Mutating an antibody Fv against adenosylcobinamide kinase

The target is adenosylcobinamide kinase from Bacillaceae, an enzyme of cobalamin biosynthesis. The site combines helices, loops and strands near the C-terminus, with several basic side chains around a small hydrophobic patch.

Target sequence: METKSSIIFVTGGVRSGKSSLAERLAIKYAQDERAELHYIATAVITDAEMEERIIRHQQNREAQKVKWNSYEKPVDIGELAAVFTKKDVVLLDCLTVLVNNELFFQDKQQEGIEGKLKKDLVELSRSCRYLILVSNEVTYEPSLDPDVQKYCRILNRLHHFLVQHAHEAYLVENGIAQRKKGG

Starting Fv: VH: EVQLLESGGGVVQPGGSLRLSCAASGFLLEVDYMNWVRQAPGRGLEWVSAIDGVIGSTYYADSVKGRFTISRDNSKNTLYLQMNSLRAEDTAVYYCAKLHYQQVGSLDFYILLYWGQGTLVTVSS VL: DIVMTQSPLSLPVTPGEPASISCRSSQSLVDSKGYSFLDWYLQKPGQSPQLLIYLASNRASGVPDRFSGSGSGTDFTLKISRVEAEDVGVYYCMQSLELPYTFGQGTRLEIK

Here is the predicted structure of the unmutated complex.
Amino acid sequence: METKSSIIFVTGGVRSGKSSLAERLAIKYAQDERAELHYIATAVITDAEMEERIIRHQQNREAQKVKWNSYEKPVDIGELAAVFTKKDVVLLDCLTVLVNNELFFQDKQQEGIEGKLKKDLVELSRSCRYLILVSNEVTYEPSLDPDVQKYCRILNRLHHFLVQHAHEAYLVENGIAQRKKGG
Amino acid sequence: EVQLLESGGGVVQPGGSLRLSCAASGFLLEVDYMNWVRQAPGRGLEWVSAIDGVIGSTYYADSVKGRFTISRDNSKNTLYLQMNSLRAEDTAVYYCAKLHYQQVGSLDFYILLYWGQGTLVTVSS
Amino acid sequence: DIVMTQSPLSLPVTPGEPASISCRSSQSLVDSKGYSFLDWYLQKPGQSPQLLIYLASNRASGVPDRFSGSGSGTDFTLKISRVEAEDVGVYYCMQSLELPYTFGQGTRLEIK
């Protein structure tokens, strides 16, 4: 019997409520499957603002009174695929930060990151029942910085890839969610 | 634009039943928190019931527990309140209300921001 | 249940003058992060309630700056710096810390 795997893609603006929706979806699916919940944090503590954001997300998860298995994995998320069972629910928050981390690892621009990330995400999705991905909606301001231009291109292409492969997709704006795919 | 439109109010005898509807637009009821709040004529506001649209958990005020059932039909984007064993003290305007997500500092929280126009239920012999 | 008590229950005001409404809760409304879960609503005649203030002191979108909220813990105040004719209605405080949400009795503001 074939094991079913699903990708759920949740995008939105900063402070939109996208992480809250993604966490609620993860809890629901874990209850439905009677499975474990896993949270992959891609943020790196680099300053007080980033530390506050990480602490806030952890406190929100603890306040839900639900057991989460948490992982801090700024790069190489595919390495976590062996940790999960095919019943499990995995929430990755957030893809935007992951792309930045992978692209600018050790303060040098890395090559082949788009292909690596696609491979890692597919591998993760096959390792669990539900992979829920949170990302920022791509809004472009013109920039002359070549690094910013490359980051935005990679992120945009990755978003396009994920919309094509996702089973459900949501856009969250100003606390209001819209279904973009699935049902 | 978020809109909520209640219907189904009317006059009913004590012990009777009535089902209220709340037609929602501008958002997905299936991923939101919905509430019923009532206001007896000339009186203050009383929270009645809530549903978590994602998880499906339901919550009730003690005064209605066991008699009222909150539910929804996601295909119609419609919230319901089934009211059984009605009593005179259930006479009120019933409002459908939606929580709105907000973030302040490090706090994620929900505000009871959007309200319908209300529908009147009168329980009278 | 958390009991919310408002005073005064009736508030006649001369246009252009300030108004102040008090709300007290039977227990602290402060959560583990230090925020006070107290909201203020106005119900104008014939209308549904509309949000004025959330988390004790934050004005909702579109609410004029003559409205301000203050307080923490168990004692809260809504102030209107200069009352206008459109401010007539019933004001409610509500705690949103825990279910069931509970409201004060309401304060009816009227123009003298």

Structures and outcomes alike are computed: a model's assessment of each predicted interface, not an experiment, settles every verdict. Numbering is sequential along each chain and follows no antibody scheme. Antibody residues are marked heavy or light, and the rest belong to the target. Each design is made from, and compared with, the best so far, which I call the parent sequence.

1. Heavy tyrosine 101 to tryptophan changes a CDR-H3 residue lying against target Ser16, Gly17, Ser20 and Gly175. I flag this as a predicted affinity gain, and it becomes the parent sequence. The indole covers Arg15, Ser16, Gly17 and Gly175, and a broader ring probably suits the backbone that glycines leave exposed. The pose also shifts, so that heavy Asn35 and heavy Tyr59 hydrogen-bond to target Gln59 while heavy Asp108 releases Asn60, and that rearrangement may contribute.

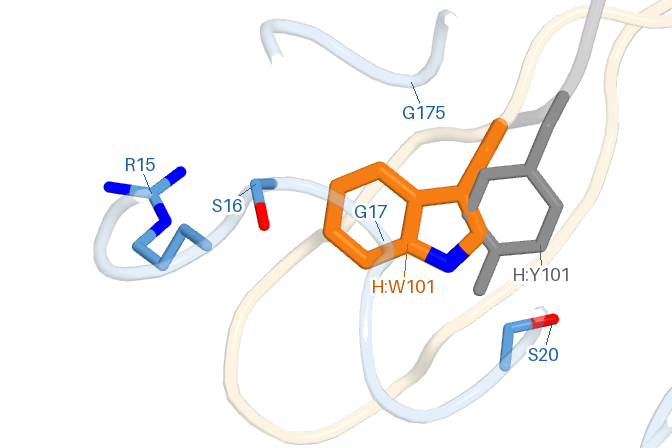
Heavy tyrosine 101 to tryptophan, with the old side chain gray, the new one orange, and target Arg15, Ser16, Gly17, Ser20 and Gly175 blue. Each close-up shows one of several predicted models, with close polar atoms joined by dashes; only those that persist from model to model count as bonds in the text.

2. Heavy glycine 53 to alanine adds a methyl group in CDR-H2, where the glycine only grazes target Arg24. It seems inconsequential for predicted binding, and the parent sequence stands. Alanine is just as marginal to Arg24, so the methyl presumably finds little to bury.

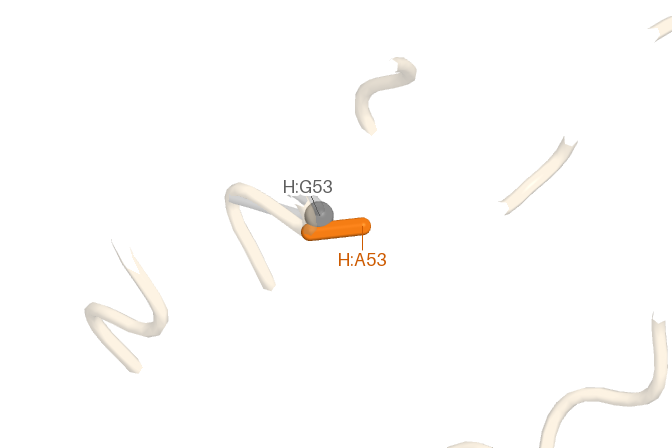
Heavy glycine 53 to alanine, with no target residue near enough to draw.

3. Light lysine 33 to asparagine replaces a CDR-L1 side chain that forms a salt bridge with target Glu52. What this does, basically, is reduce predicted binding, so it is not kept. Asparagine only brushes target Glu51 and Ile55, and heavy Tyr33 loses its hold on Arg24 and Gln59. In this background, either the missing charge pair or that indirect disturbance could be the cost.

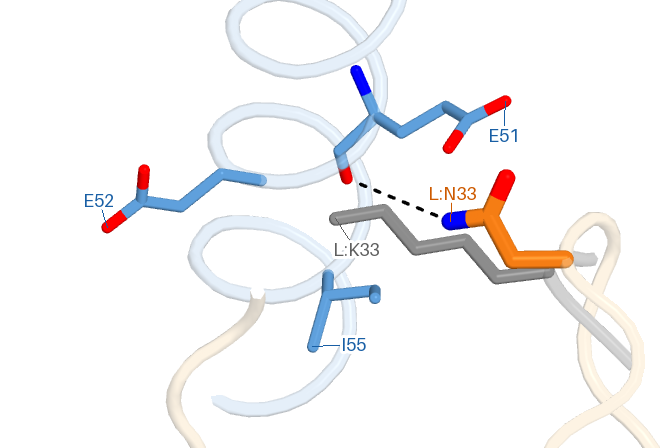
Light lysine 33 to asparagine, beside target Glu51, Glu52 and Ile55.

4. Heavy histidine 100 to threonine comes with light lysine 33 to serine. The histidine, in CDR-H3, rests on target Asn174, and the lysine pairs with Glu52. I'd call the combination a loser for predicted binding, and it is dropped. Both shorter side chains are left at the fringe of the target, the pose moves, and heavy-chain hydrogen bonds to Gln59 disappear. Lost reach is a plausible cause, but I can't apportion it between the mutations.

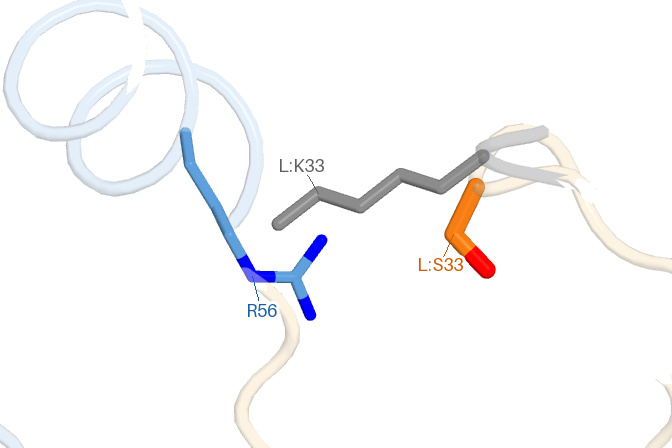
Light lysine 33 to serine near target Arg56, with the old binder laid onto the new pose.

5. Heavy leucine 28 to valine shortens a CDR-H1 residue that sits on target Gln178 and Arg179. The variant shows greatly reduced binding in the prediction and is set aside. Yet valine keeps both contacts and adds a main-chain hydrogen bond with Ala177, while heavy Asp108 gains a salt bridge to Arg56. The contacts don't explain this loss.

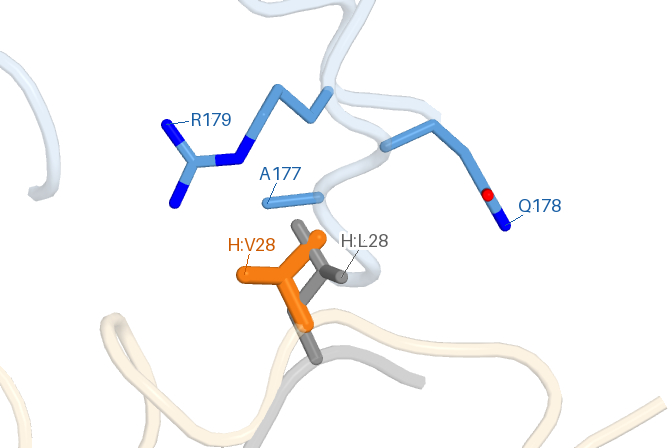
Heavy leucine 28 to valine, against target Ala177, Gln178 and Arg179.

6. Heavy tyrosine 33 to glutamate is paired with heavy alanine 50 to histidine. The CDR-H1 tyrosine hydrogen-bonds to target Arg24 and lies against both it and Gln59, which the CDR-H2 alanine just reaches. The flag here is a predicted affinity loss, so neither is retained. Glutamate makes a salt bridge with Arg24, but histidine finds no stable partner, and heavy Asn35, heavy Tyr59 and heavy Leu99 lose contacts with Gln59. The new charge pair apparently cannot make up for that disruption, which either mutation might cause.

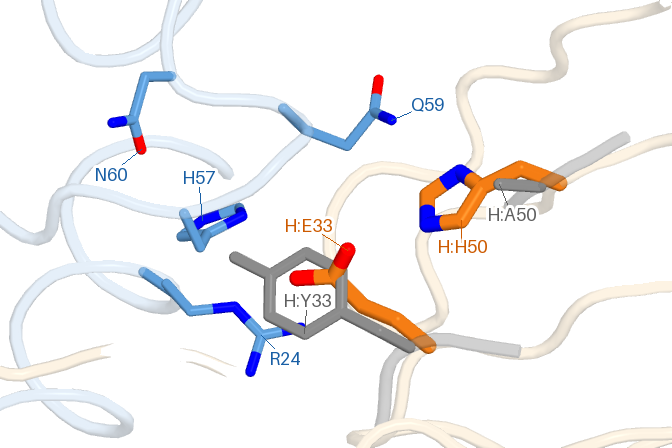
Heavy tyrosine 33 to glutamate and heavy alanine 50 to histidine, with target Arg24, His57, Gln59 and Asn60.

7. Heavy glycine 26 to proline and heavy valine 31 to tyrosine both fall in CDR-H1. The glycine skims target Ile176, while the valine contacts Leu21 and hydrogen-bonds through its backbone to Arg24. Placed in the parent sequence, the pair seems strongly unfavorable to modelled binding and is discarded. No reliable pose emerges. Proline might distort the loop, or tyrosine might crowd Leu21, but this design cannot separate the two.

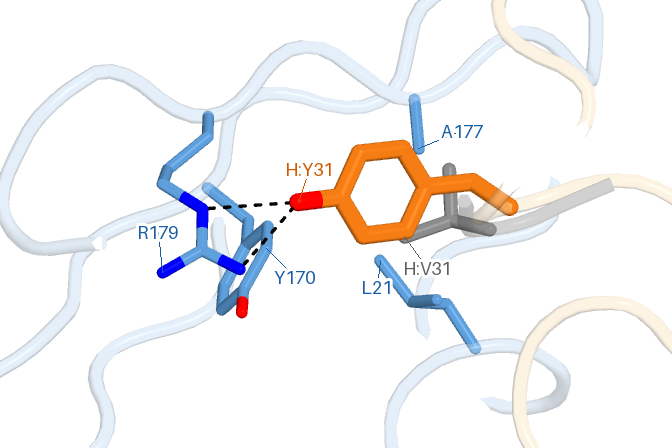
Heavy valine 31 to tyrosine, with target Leu21, Tyr170, Ala177 and Arg179.

8. Light tyrosine 101 to serine alters a CDR-L3 residue that leans on target Gln58 and Gln59 and hydrogen-bonds to the latter. Basically, this cuts predicted binding sharply, and the tyrosine stays. The Fv can no longer be placed with confidence. I suspect serine is too small to replace the ring's packing, even though it offers a hydroxyl.

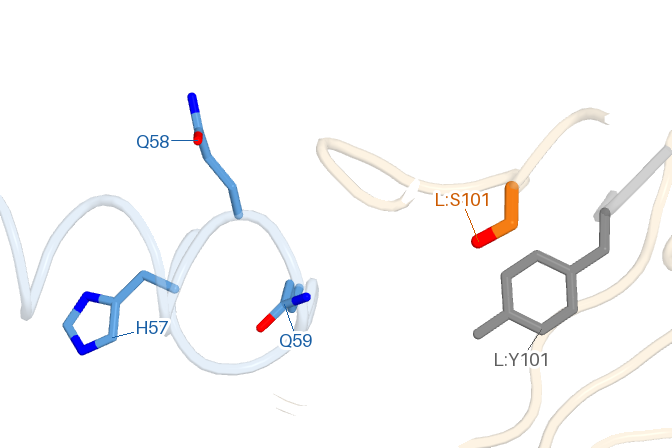
Light tyrosine 101 to serine, with target His57, Gln58 and Gln59.

9. Heavy glutamate 30 to lysine reverses the charge of a CDR-H1 residue salt-bridged to target Arg179. I'd call it a loser by a wide margin for predicted binding, and it goes no further. The pose is too uncertain to read contacts from, but a lysine facing an arginine would likely turn attraction into repulsion.

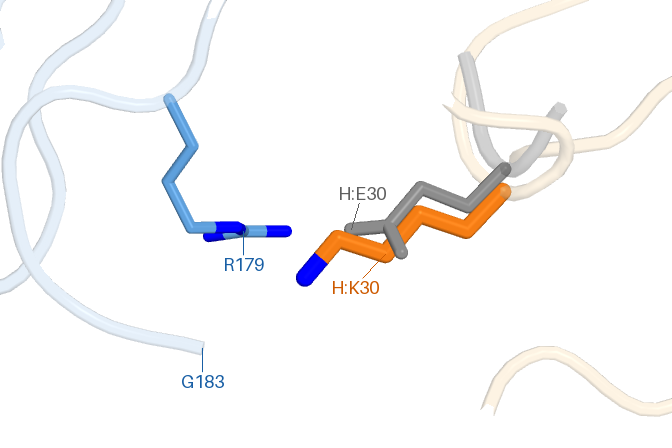
Heavy glutamate 30 to lysine, laid onto the earlier design's pose, with target Arg179 and Gly183.

10. Heavy tryptophan 101 to glutamate exchanges the ring covering target Arg15, Ser16, Gly17 and Gly175 for an acid. This variant shows much weaker computed binding, so tryptophan remains. There is no convincing docked arrangement. Despite the nearby arginine, this spot probably favors a broad aromatic face over a carboxylate that is costly to bury.

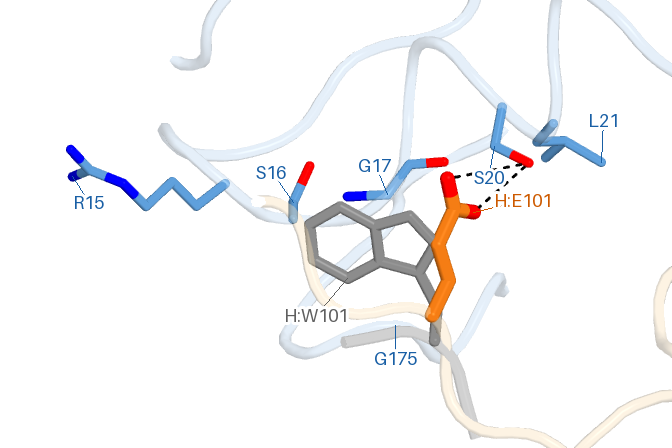
Heavy tryptophan 101 to glutamate, with target Arg15, Ser16, Gly17, Ser20, Leu21 and Gly175.

11. Heavy isoleucine 55 to leucine moves the branch point of a CDR-H2 side chain touching target Ile27. I flag a predicted gain in affinity, and this design becomes the parent sequence. Leucine keeps Ile27 and also reaches Lys28, although some contacts with Gln59 lapse elsewhere. Branching farther from the backbone seems to fit this helix face better.

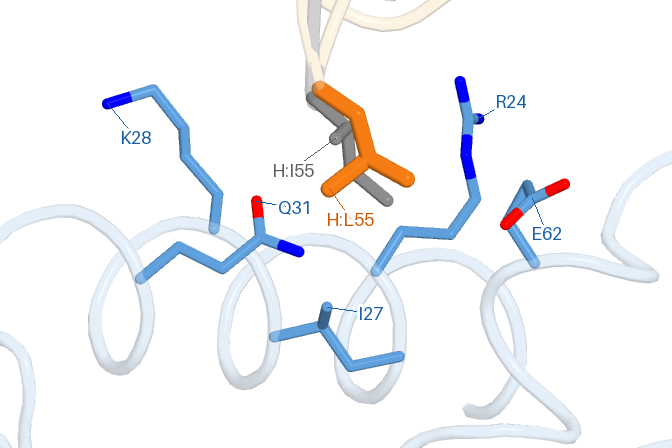
Heavy isoleucine 55 to leucine, with target Arg24, Ile27, Lys28, Gln31 and Glu62.

12. Heavy valine 54 to leucine is combined with light lysine 33 to asparagine. The CDR-H2 valine sits against target Arg24, Leu25 and Lys28, and the light-chain lysine bridges to Glu52. Together they seem favorable to predicted binding, and both enter the parent sequence. Leucine keeps the same neighbors, asparagine gives up the salt bridge, heavy Tyr59 regains the Gln59 backbone, and heavy Leu99 meets His57. Since the asparagine alone is unfavorable in design 3, fuller packing by leucine is a tempting explanation, but the background differs and the leucine is never tested alone.

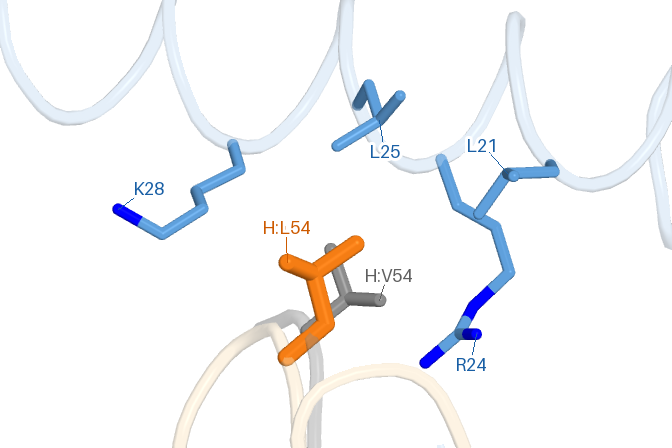
Heavy valine 54 to leucine, with target Leu21, Arg24, Leu25 and Lys28.

13. Light tyrosine 101 to phenylalanine removes the hydroxyl from a residue that both contacts and hydrogen-bonds to target Gln59. I'd call it neutral for predicted binding, and the parent sequence is unchanged. Phenylalanine only grazes Gln59, and heavy Tyr33 and heavy Leu99 slip off His57. Set beside the serine of design 8, this suggests that the ring's bulk matters more than the hydrogen bond, perhaps by supporting neighboring loops.

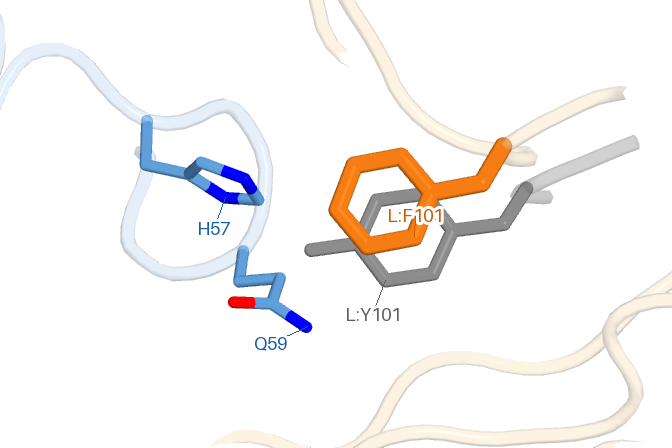
Light tyrosine 101 to phenylalanine, with target His57 and Gln59.

14. Heavy aspartate 52 to serine accompanies heavy leucine 55 to isoleucine in CDR-H2. The aspartate forms a salt bridge with target Arg24, and the leucine lies on Ile27 and Lys28. The variant shows far poorer predicted binding and is not carried forward. It yields no trustworthy pose. Losing the charge pair, the fit to the helix, or both could be responsible.

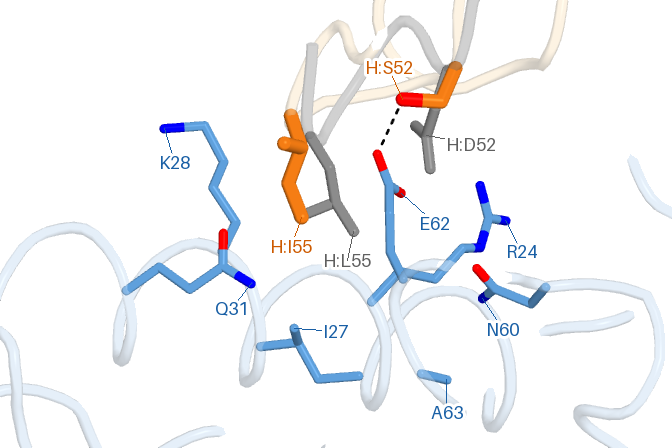
Heavy aspartate 52 to serine and heavy leucine 55 to isoleucine, with target residues including Arg24, Ile27, Lys28 and Gln31.

15. Heavy leucine 55 to isoleucine now comes alone, at the same contact with target Ile27 and Lys28. The flag is a large predicted affinity loss, so leucine stays. Isoleucine merely skims Lys28 and Gln31, and contacts with His57 and Gln59 fall away elsewhere. As in design 11, side-chain shape appears to matter. This mutation could also suffice to explain design 14, which leaves the value of heavy Asp52 unresolved.

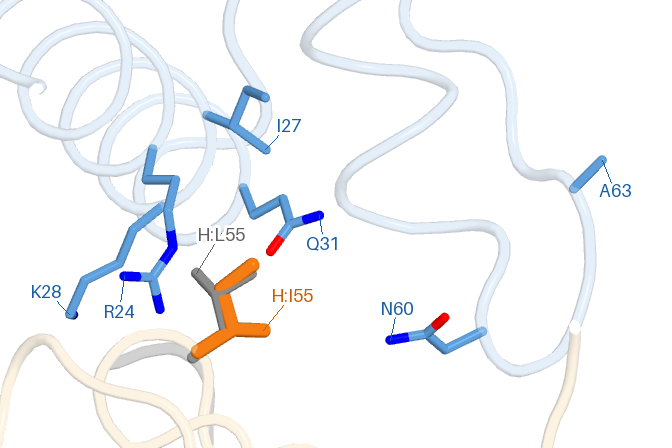
Heavy leucine 55 to isoleucine, with target residues including Arg24, Ile27, Lys28 and Gln31.

16. Heavy glycine 105 to asparagine is joined by light leucine 99 to glutamine. The CDR-H3 glycine hydrogen-bonds through its backbone to target Arg15, and the CDR-L3 leucine rests on Gln59. The pair seems very unfavorable to computed binding, and neither is kept. In a shifted pose, asparagine loses Arg15 and hardly reaches Arg56, glutamine has no lasting contact, and heavy-chain contacts with His57 and Gln59 are lost. The loop may need glycine's flexibility, or Gln59 a nonpolar neighbor, but neither idea is tested separately.

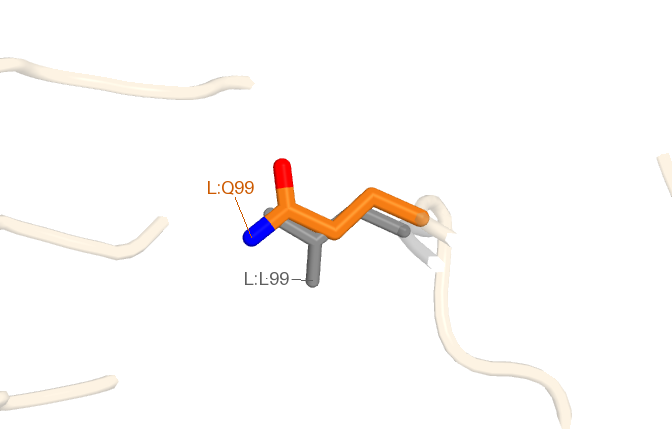
Light leucine 99 to glutamine, with the old binder laid onto the new pose and no target residue near enough to draw.

The best overall is design 12, carrying heavy tyrosine 101 to tryptophan, heavy isoleucine 55 to leucine, heavy valine 54 to leucine and light lysine 33 to asparagine. It is predicted to bind far better than the start, with moderate confidence in the modelled interface.

Final Fv: VH: EVQLLESGGGVVQPGGSLRLSCAASGFLLEVDYMNWVRQAPGRGLEWVSAIDGLLGSTYYADSVKGRFTISRDNSKNTLYLQMNSLRAEDTAVYYCAKLHWQQVGSLDFYILLYWGQGTLVTVSS VL: DIVMTQSPLSLPVTPGEPASISCRSSQSLVDSNGYSFLDWYLQKPGQSPQLLIYLASNRASGVPDRFSGSGSGTDFTLKISRVEAEDVGVYYCMQSLELPYTFGQGTRLEIK

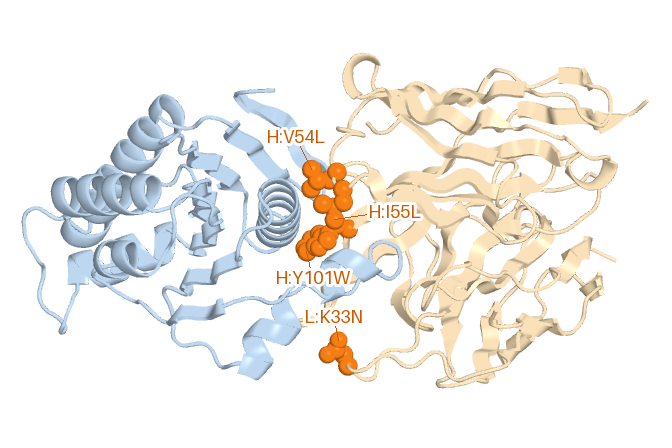
The whole final complex, with the target pale blue, the binder pale orange, and side chains that differ from the start as orange spheres.

Against this target, the predictions favor a large aromatic at heavy 101, over Arg15 to Gly17 and Gly175, and leucines at heavy 54 and 55 along the helix from Arg24 to Lys28, with firmer evidence for heavy 55. At the strand, they favor heavy Leu28 and an acid at heavy 30 facing Arg179. Near Gln59 they favor a ring at light 101, with its hydroxyl optional. Heavy Val31, Tyr33 and Asp52 surround target Arg24 and look worth keeping, as do heavy Gly105 and light Leu99, though each is changed only alongside another mutation. The predictions argue against beta-branched replacements at heavy 28 and 55, a positive charge at heavy 30, and exchanging the ring at heavy 101 for an acid or the one at light 101 for a small polar side chain.